# Fitting a minibinder to an Mth938-like domain

The surface this binder covers has strands through its middle, with helices and loops on either side, and it mixes greasy side chains with charged ones. It belongs to an Mth938-like domain-containing protein from a Gammaproteobacteria bacterium.

Target sequence: MDITQEFGPGNYRIRAYEAGRVVINERAFTDSLIVTPDRLEPHWPPRTLAALEPTNLELIMALQPEVVLLGTGPRLRFPAPEVMDFFRRKRIGFETMDTAAACRTFNVLMAEGRAVAAALLMA

The starting minibinder, 84 residues long: DFREYVRAQLERLEYYERNGGRPQSPSLFDAVLENIVTDVSPYFKDNEEARRYARKVIDAVRDNRGRSKAIRYAKRLLRAALAQ

Co-folded model of the target and the binder:
Amino acid sequence: MDITQEFGPGNYRIRAYEAGRVVINERAFTDSLIVTPDRLEPHWPPRTLAALEPTNLELIMALQPEVVLLGTGPRLRFPAPEVMDFFRRKRIGFETMDTAAACRTFNVLMAEGRAVAAALLMA
Amino acid sequence: DFREYVRAQLERLEYYERNGGRPQSPSLFDAVLENIVTDVSPYFKDNEEARRYARKVIDAVRDNRGRSKAIRYAKRLLRAALAQ
């Protein structure tokens, strides 16, 4: 099983974001990714919200979050109702935001010690 | 476009009110409301009423006893910004 990139012990922090590009702990990424305080999954298959499929949601759940932020790219868009129902059934906090907002919110929730996962789309 | 943004956010806020869909995390709830203020701010700099509601949203979010009103203020902000 391949292990996602880690920066060693400590928390991942989102340092900067601009359209199409996020900086996490001194590294820049331009592909869709999932980040939690202690894990980074730099290859998350869906490139756009329209490409989001149930298996992509299972990848998020594999990180065992209590809160999920879906960053929808440069503009806020809402996924199909089935996505909201998926997280609701599992009692997972779930909200959608444009990716800039998701980055800010991730840092806030992480500072509060929450088990947050940010699933970020860039486009 | 901005009209679609406003419609989508109003639908989310109505969901929060009617189905117990308010986020369980208070910080997540606060973030959603603060993000609305941030996203709408370019559309109300010449609209004093919208600016007043934006201040009320922020105050209500940051005042623990004010959060019950924050949704109503955010809906009024969105409608005011859409009208202009």

The binder's first helix lies against target loop residues Leu76 and Phe78, and its second meets the target helix carrying Arg104 and Thr105. Both helices and their connecting loop reach target Glu95 on a central strand. All structures and outcomes here come from a structure prediction model, not from measurement, so real binding may differ.

Each candidate makes one or more swaps in the current lead, the best design so far. Residues belong to the binder unless marked as the target's.

## Around the central strand

Tyr15, on the first helix, hydrogen-bonds to target Arg88. What does Tyr15→Phe do?

Result: The ranking is about the same, and tyrosine stays. Phenylalanine lacks the hydroxyl and makes no lasting contact, suggesting that the bond contributes little.

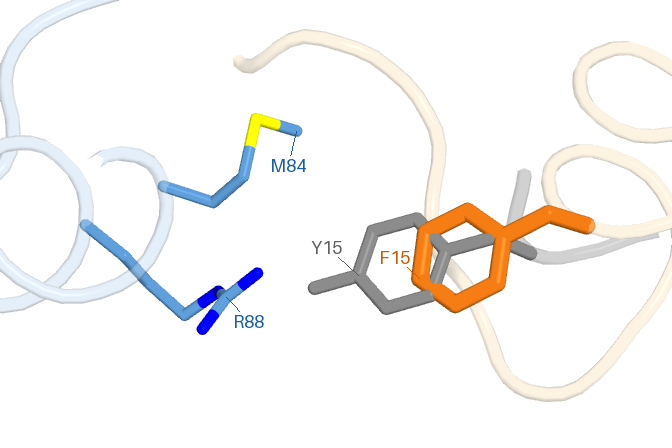
Tyr15→Phe near target Met84 and Arg88, with the old side chain gray, the new one orange and target residues blue. Here and below, any dashes link polar atoms that lie close in one sampled model; the description keeps to bonds found in a majority of the models.

Leu28, on the second helix, rests against target Glu95. How does Leu28→Tyr fare?

Result: It ranks far worse, and the model cannot place the binder reliably. The aromatic ring is probably too bulky for this spot against the strands.

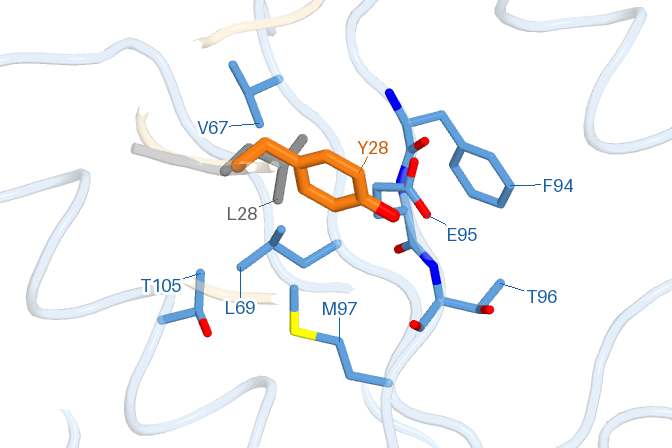
Leu28→Tyr laid onto the earlier pose, near target Val67, Leu69 and Glu95.

From the first helix, Arg12 lies against target Phe78, forms a salt bridge with target Glu95 and hydrogen-bonds to the backbone of target Thr96. What happens with Arg12→Ser?

Result: Predicted binding is much weaker, with no dependable binding arrangement. Short, uncharged serine presumably cannot reach arginine's partners.

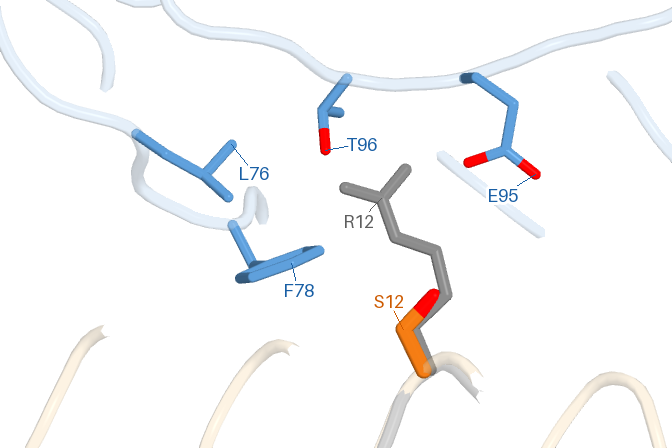
Arg12→Ser laid onto the earlier pose, near target Phe78, Glu95 and Thr96.

## The second helix and its neighbours

Thr38, on the second helix, only grazes target Arg104. What comes of Thr38→Ile?

Result: This candidate ranks far better and becomes the current lead. Ile38 settles against target Arg104, whose hydrocarbon stem may suit a nonpolar partner. Elsewhere, Ser27 gains a hydrogen bond to target Arg114, and Leu28 now meets target Val67 and Gly93.

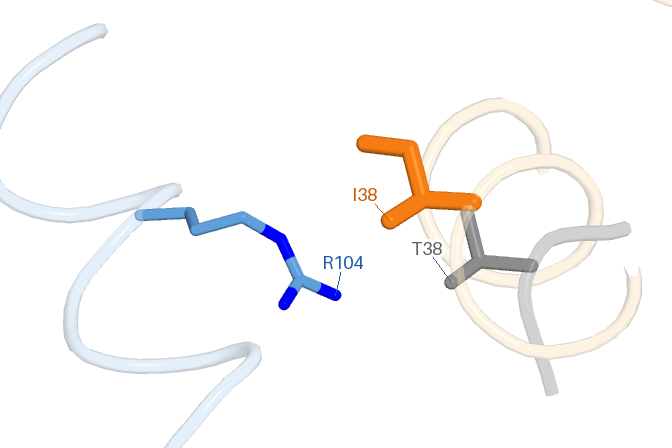
Thr38→Ile beside target Arg104.

Ala31, on the same helix, sits against target Thr105. How does Ala31→Val compare?

Result: It ranks far worse. Valine keeps that contact, but Asn35 loses its packing with target Ala101, as does Ile38 with target Arg104. The extra bulk may lever the helix away.

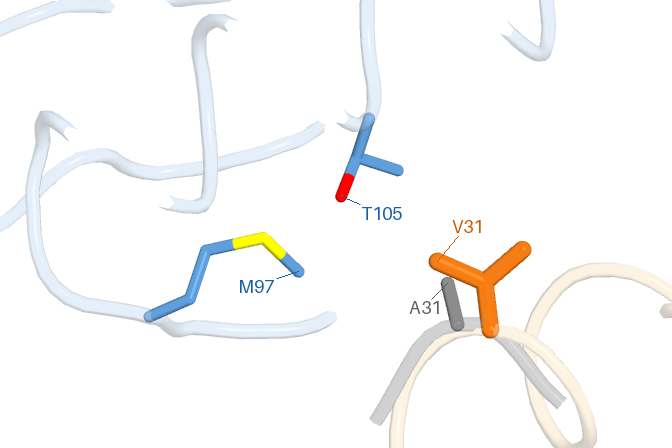
Ala31→Val beside target Met97 and Thr105.

Arg12 and first-helix Tyr16 both bond to target Glu95, while Ala31 meets target Thr105. What about Arg12→Asp + Tyr16→Trp + Ala31→Asn?

Result: Predicted binding is far weaker, and the binder's placement is uncertain. Aspartate may repel target Glu95, though no swap can be singled out.

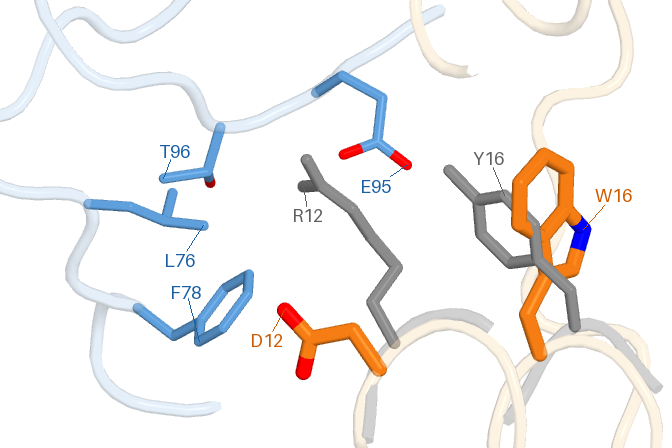
Arg12→Asp + Tyr16→Trp laid onto the earlier pose, near target Phe78 and Glu95.

Arg12 spans target Phe78, Glu95 and Thr96. What does Arg12→Gln change?

Result: The candidate ranks far worse and has no trustworthy docking. Glutamine can donate hydrogen bonds, so the missing ingredient is probably arginine's charge, reach or both.

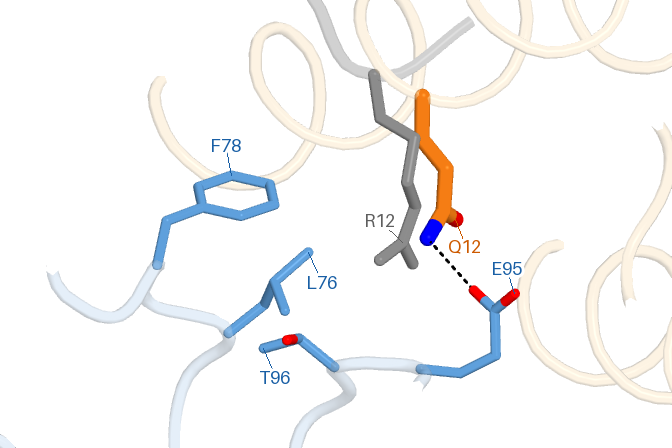
Arg12→Gln near target Phe78, Glu95 and Thr96.

On the first helix, Tyr5 brushes target Leu76 and Asp98, and Ala8 touches target Phe78. Leu28 covers target Val67, Gly93, Phe94 and Glu95. Where does Tyr5→Glu + Ala8→Tyr + Leu28→Ile rank?

Result: Far worse than the current lead. Glu5 skims target Leu76, Tyr8 meets target Phe78, and Ile28 contacts target Leu69, Glu95 and Leu109. Arg12, Ser27 and Ile38 lose their respective contacts with target Phe78, Arg114 and Arg104. The binder may have shifted, but the swaps' effects cannot be separated.

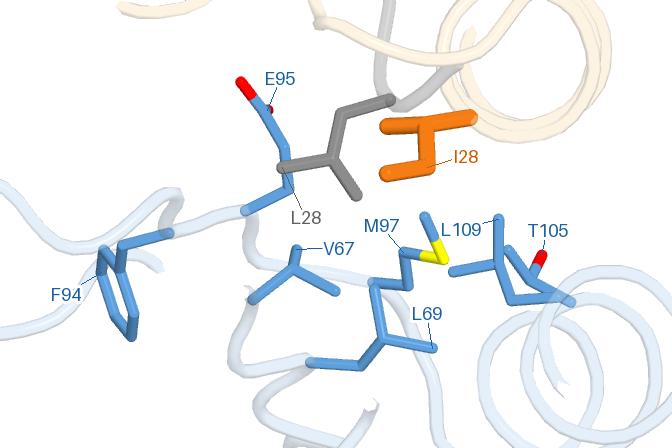
Leu28→Ile among target Val67, Leu69, Glu95 and Leu109.

Val32, on the second helix, leans on target Glu95. What follows from Val32→Met?

Result: Modelled binding is much weaker, and no convincing complex emerges. Methionine may be too long for the gap between helix and strand.

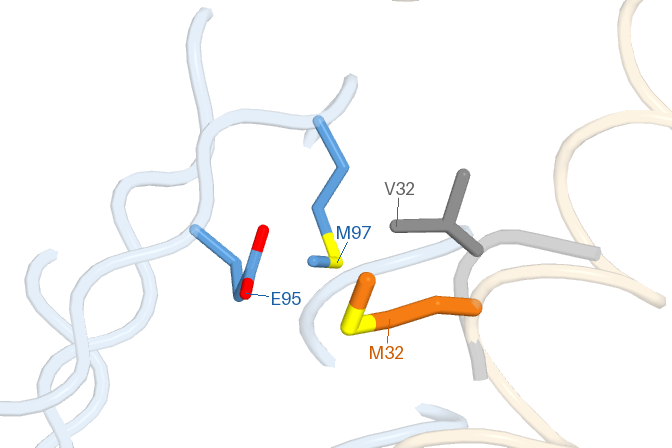
Val32→Met beside target Glu95 and Met97.

Leu28 lies over target Val67 and the target strand from Gly93 to Glu95. How does Leu28→His do?

Result: It ranks far worse, leaving the binder's position in doubt. As with tyrosine, a flat, partly polar side chain seems a poor substitute for leucine.

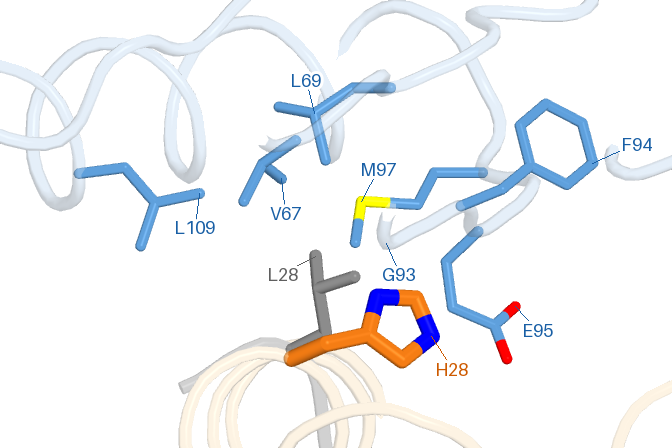
Leu28→His laid onto the earlier pose, near target Val67, Gly93 and Glu95.

## The connecting loop and the first helix

In the binder's loop, Pro23 touches target Glu95 and Gln24 has no regular partner. Farther along, Ala31 meets target Thr105. What happens with Pro23→Ile + Gln24→Arg + Ala31→Glu?

Result: Predicted binding is far weaker. Arg24 reaches target Arg91 and Ile92, Glu31 contacts target Thr105 and Val108, and Ser25 gains a hydrogen bond to target Arg114. However, Ile23 holds no steady contact and Leu28 leaves target Val67. Losing proline's rigidity or crowding position 31 could outweigh the gains.

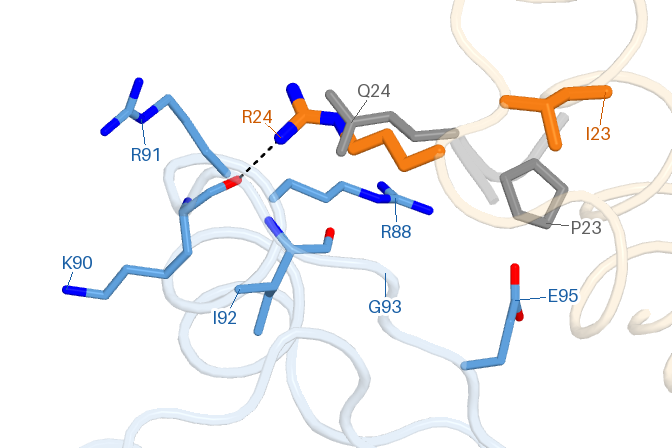
Pro23→Ile + Gln24→Arg near target Arg91, Ile92 and Glu95.

Ala8 rests on target Phe78. What does Ala8→Tyr do alone?

Result: It ranks far worse. Tyrosine contacts target Leu76 and Phe78 and hydrogen-bonds to target Thr96, but Gln9, Arg12 and Ser27 lose target Leu76, Phe78 and Arg114, respectively. The large ring appears to displace its neighbours.

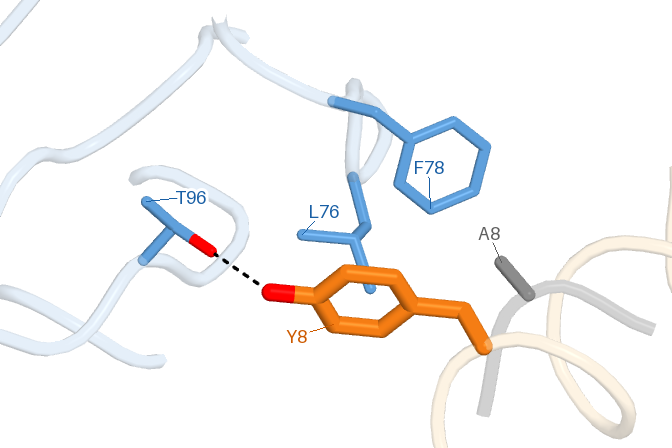
Ala8→Tyr beside target Leu76, Phe78 and Thr96.

At that same contact with target Phe78, what does Ala8→Leu do?

Result: Predicted binding is stronger, making this the current lead. Leu8 touches both target Leu76 and Phe78, probably filling out this greasy patch without tyrosine's crowding.

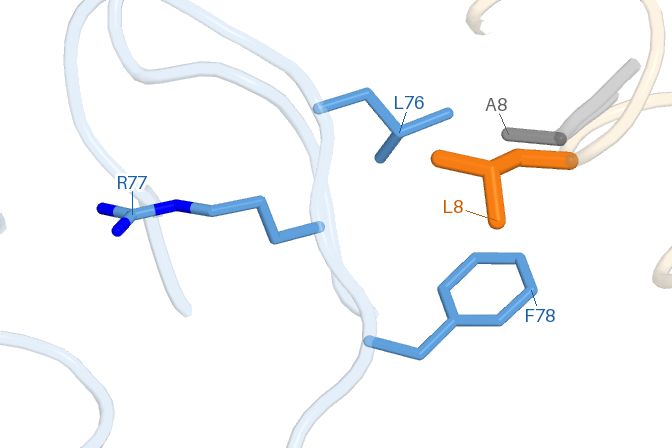
Ala8→Leu beside target Leu76, Arg77 and Phe78.

Gln24 now lightly brushes target Arg91 and Ile92. How does Gln24→Ile compare?

Result: The ranking hardly moves, and the swap is not kept. Ile24 lies against target Arg91 and Gly93, but the contacts do not explain why this brings no benefit.

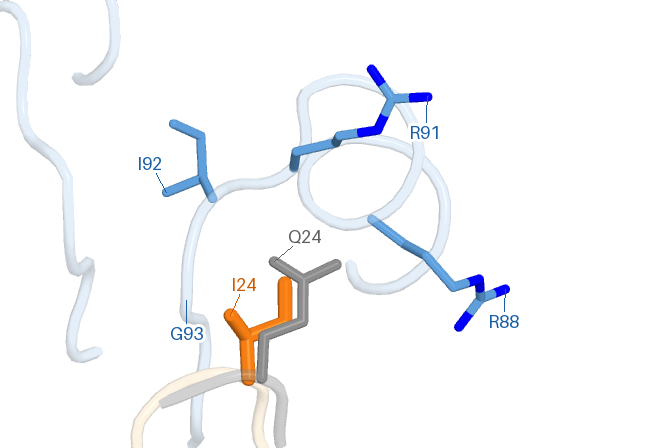
Gln24→Ile near target Arg91, Ile92 and Gly93.

Glu11, on the first helix, grazes target Phe78, Arg12 engages target Phe78, Glu95 and Thr96, and Gln24 skims target Arg91 and Ile92. What comes of Glu11→Ser + Arg12→Ile + Gln24→Lys?

Result: This candidate ranks far worse and cannot be placed with confidence. Losing Arg12 is a plausible cause given the earlier swaps there, though the other changes may contribute.

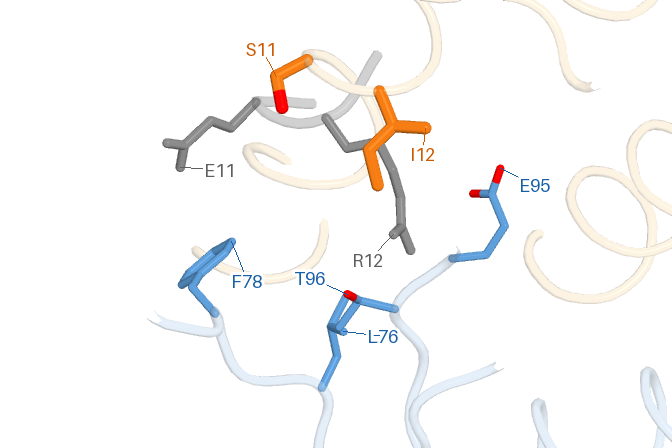
Glu11→Ser + Arg12→Ile laid onto the earlier pose, near target Phe78 and Glu95.

Gln9, on the first helix, lies against target Leu76. What about Gln9→Val?

Result: Expected binding is much weaker, and the pose becomes unreliable. Valine's shorter reach or lower preference for helices might be responsible.

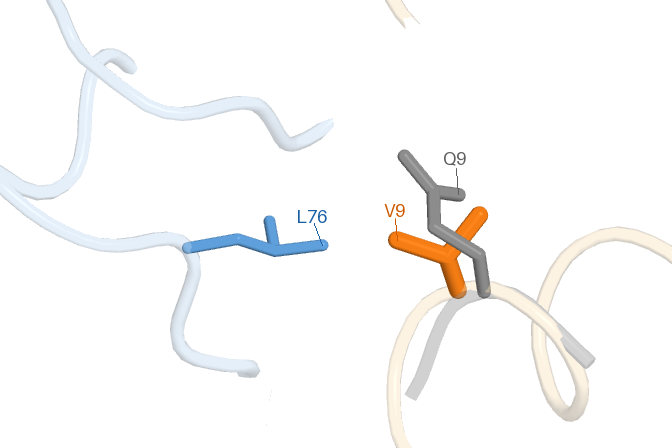
Gln9→Val beside target Leu76.

In the loop, Gln24 brushes target Arg91 and Ile92, and Ser25 grazes target Val67. Ser27, on the second helix, hydrogen-bonds to target Glu112 and Arg114. How does Gln24→Ile + Ser25→Asp + Ser27→Arg fare?

Result: It ranks better and takes over as the current lead. Ile24 meets target Arg91. Asp25 touches target Val67 and forms a salt bridge with target Arg114, despite the like charge of target Glu66 nearby. Arg27 lies on target Leu109 and pairs with target Glu112. Tyr15 gains contact with target Met84, while Ala31 loses target Thr105. Since Gln24→Ile alone changed little, the new charge pairs are a likely explanation, though neither was tested separately.

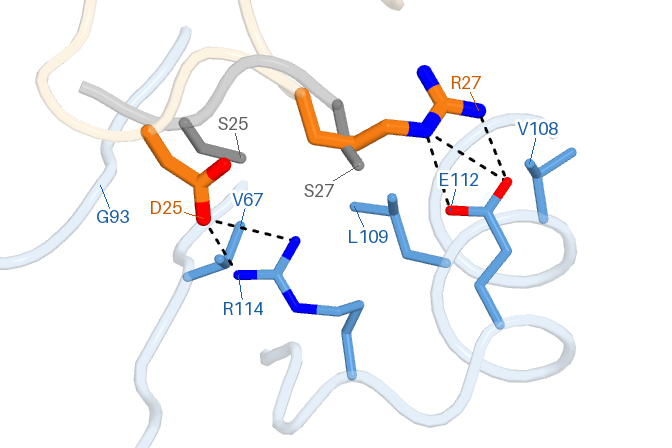
Ser25→Asp + Ser27→Arg near target Val67, Leu109, Glu112 and Arg114.

Tyr15 now rests against target Met84. What does Tyr15→Leu change?

Result: Predicted binding is about the same, so tyrosine stays. Leucine makes no persistent contact, again suggesting that this position adds little.

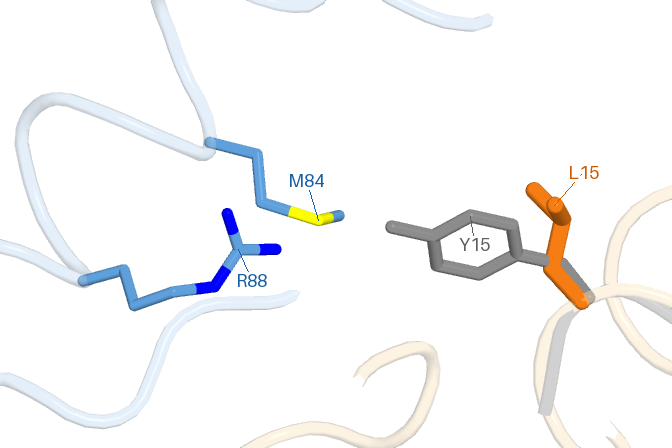
Tyr15→Leu near target Met84 and Arg88.

## The whole interface

The best design carries Ala8→Leu + Gln24→Ile + Ser25→Asp + Ser27→Arg + Thr38→Ile. It ranks far better than the start, and its interface is predicted with confidence.

Final sequence: DFREYVRLQLERLEYYERNGGRPIDPRLFDAVLENIVIDVSPYFKDNEEARRYARKVIDAVRDNRGRSKAIRYAKRLLRAALAQ

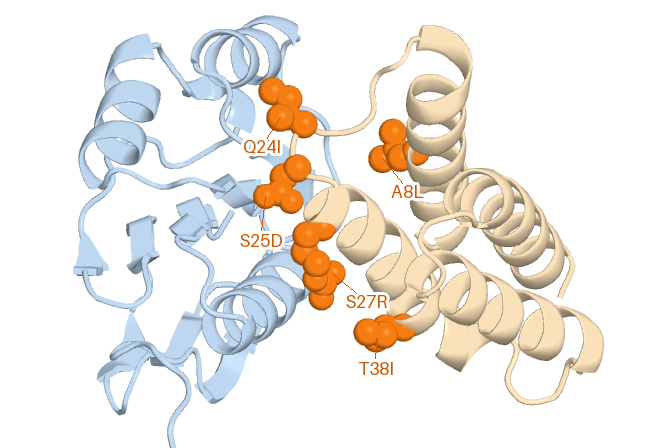
The final complex, with the target pale blue, the binder pale orange and side chains that differ from the start as orange spheres.

At the central strand, the predictions favor arginine at binder position 12, pairing with target Glu95 while reaching target Phe78 and the Thr96 backbone. Beside it they favor the nonpolar Leu28 and Val32. Tyr16 and Pro23 also meet target Glu95, although neither was changed alone.

On the flanks, they favor medium-sized hydrophobic side chains: Leu8 on target Leu76 and Phe78, with Gln9 kept alongside, and Ile38 on target Arg104. Complementary charges, Asp25 for target Arg114 and Arg27 for target Glu112, are favored as part of a combined change. Positions 15 and 24 appear more forgiving.

The predictions argue against replacing Arg12, putting rings at 8 or 28, placing valine at 9, or enlarging Ala31 or Val32. On this surface, they favor new contacts that leave the central ones in place.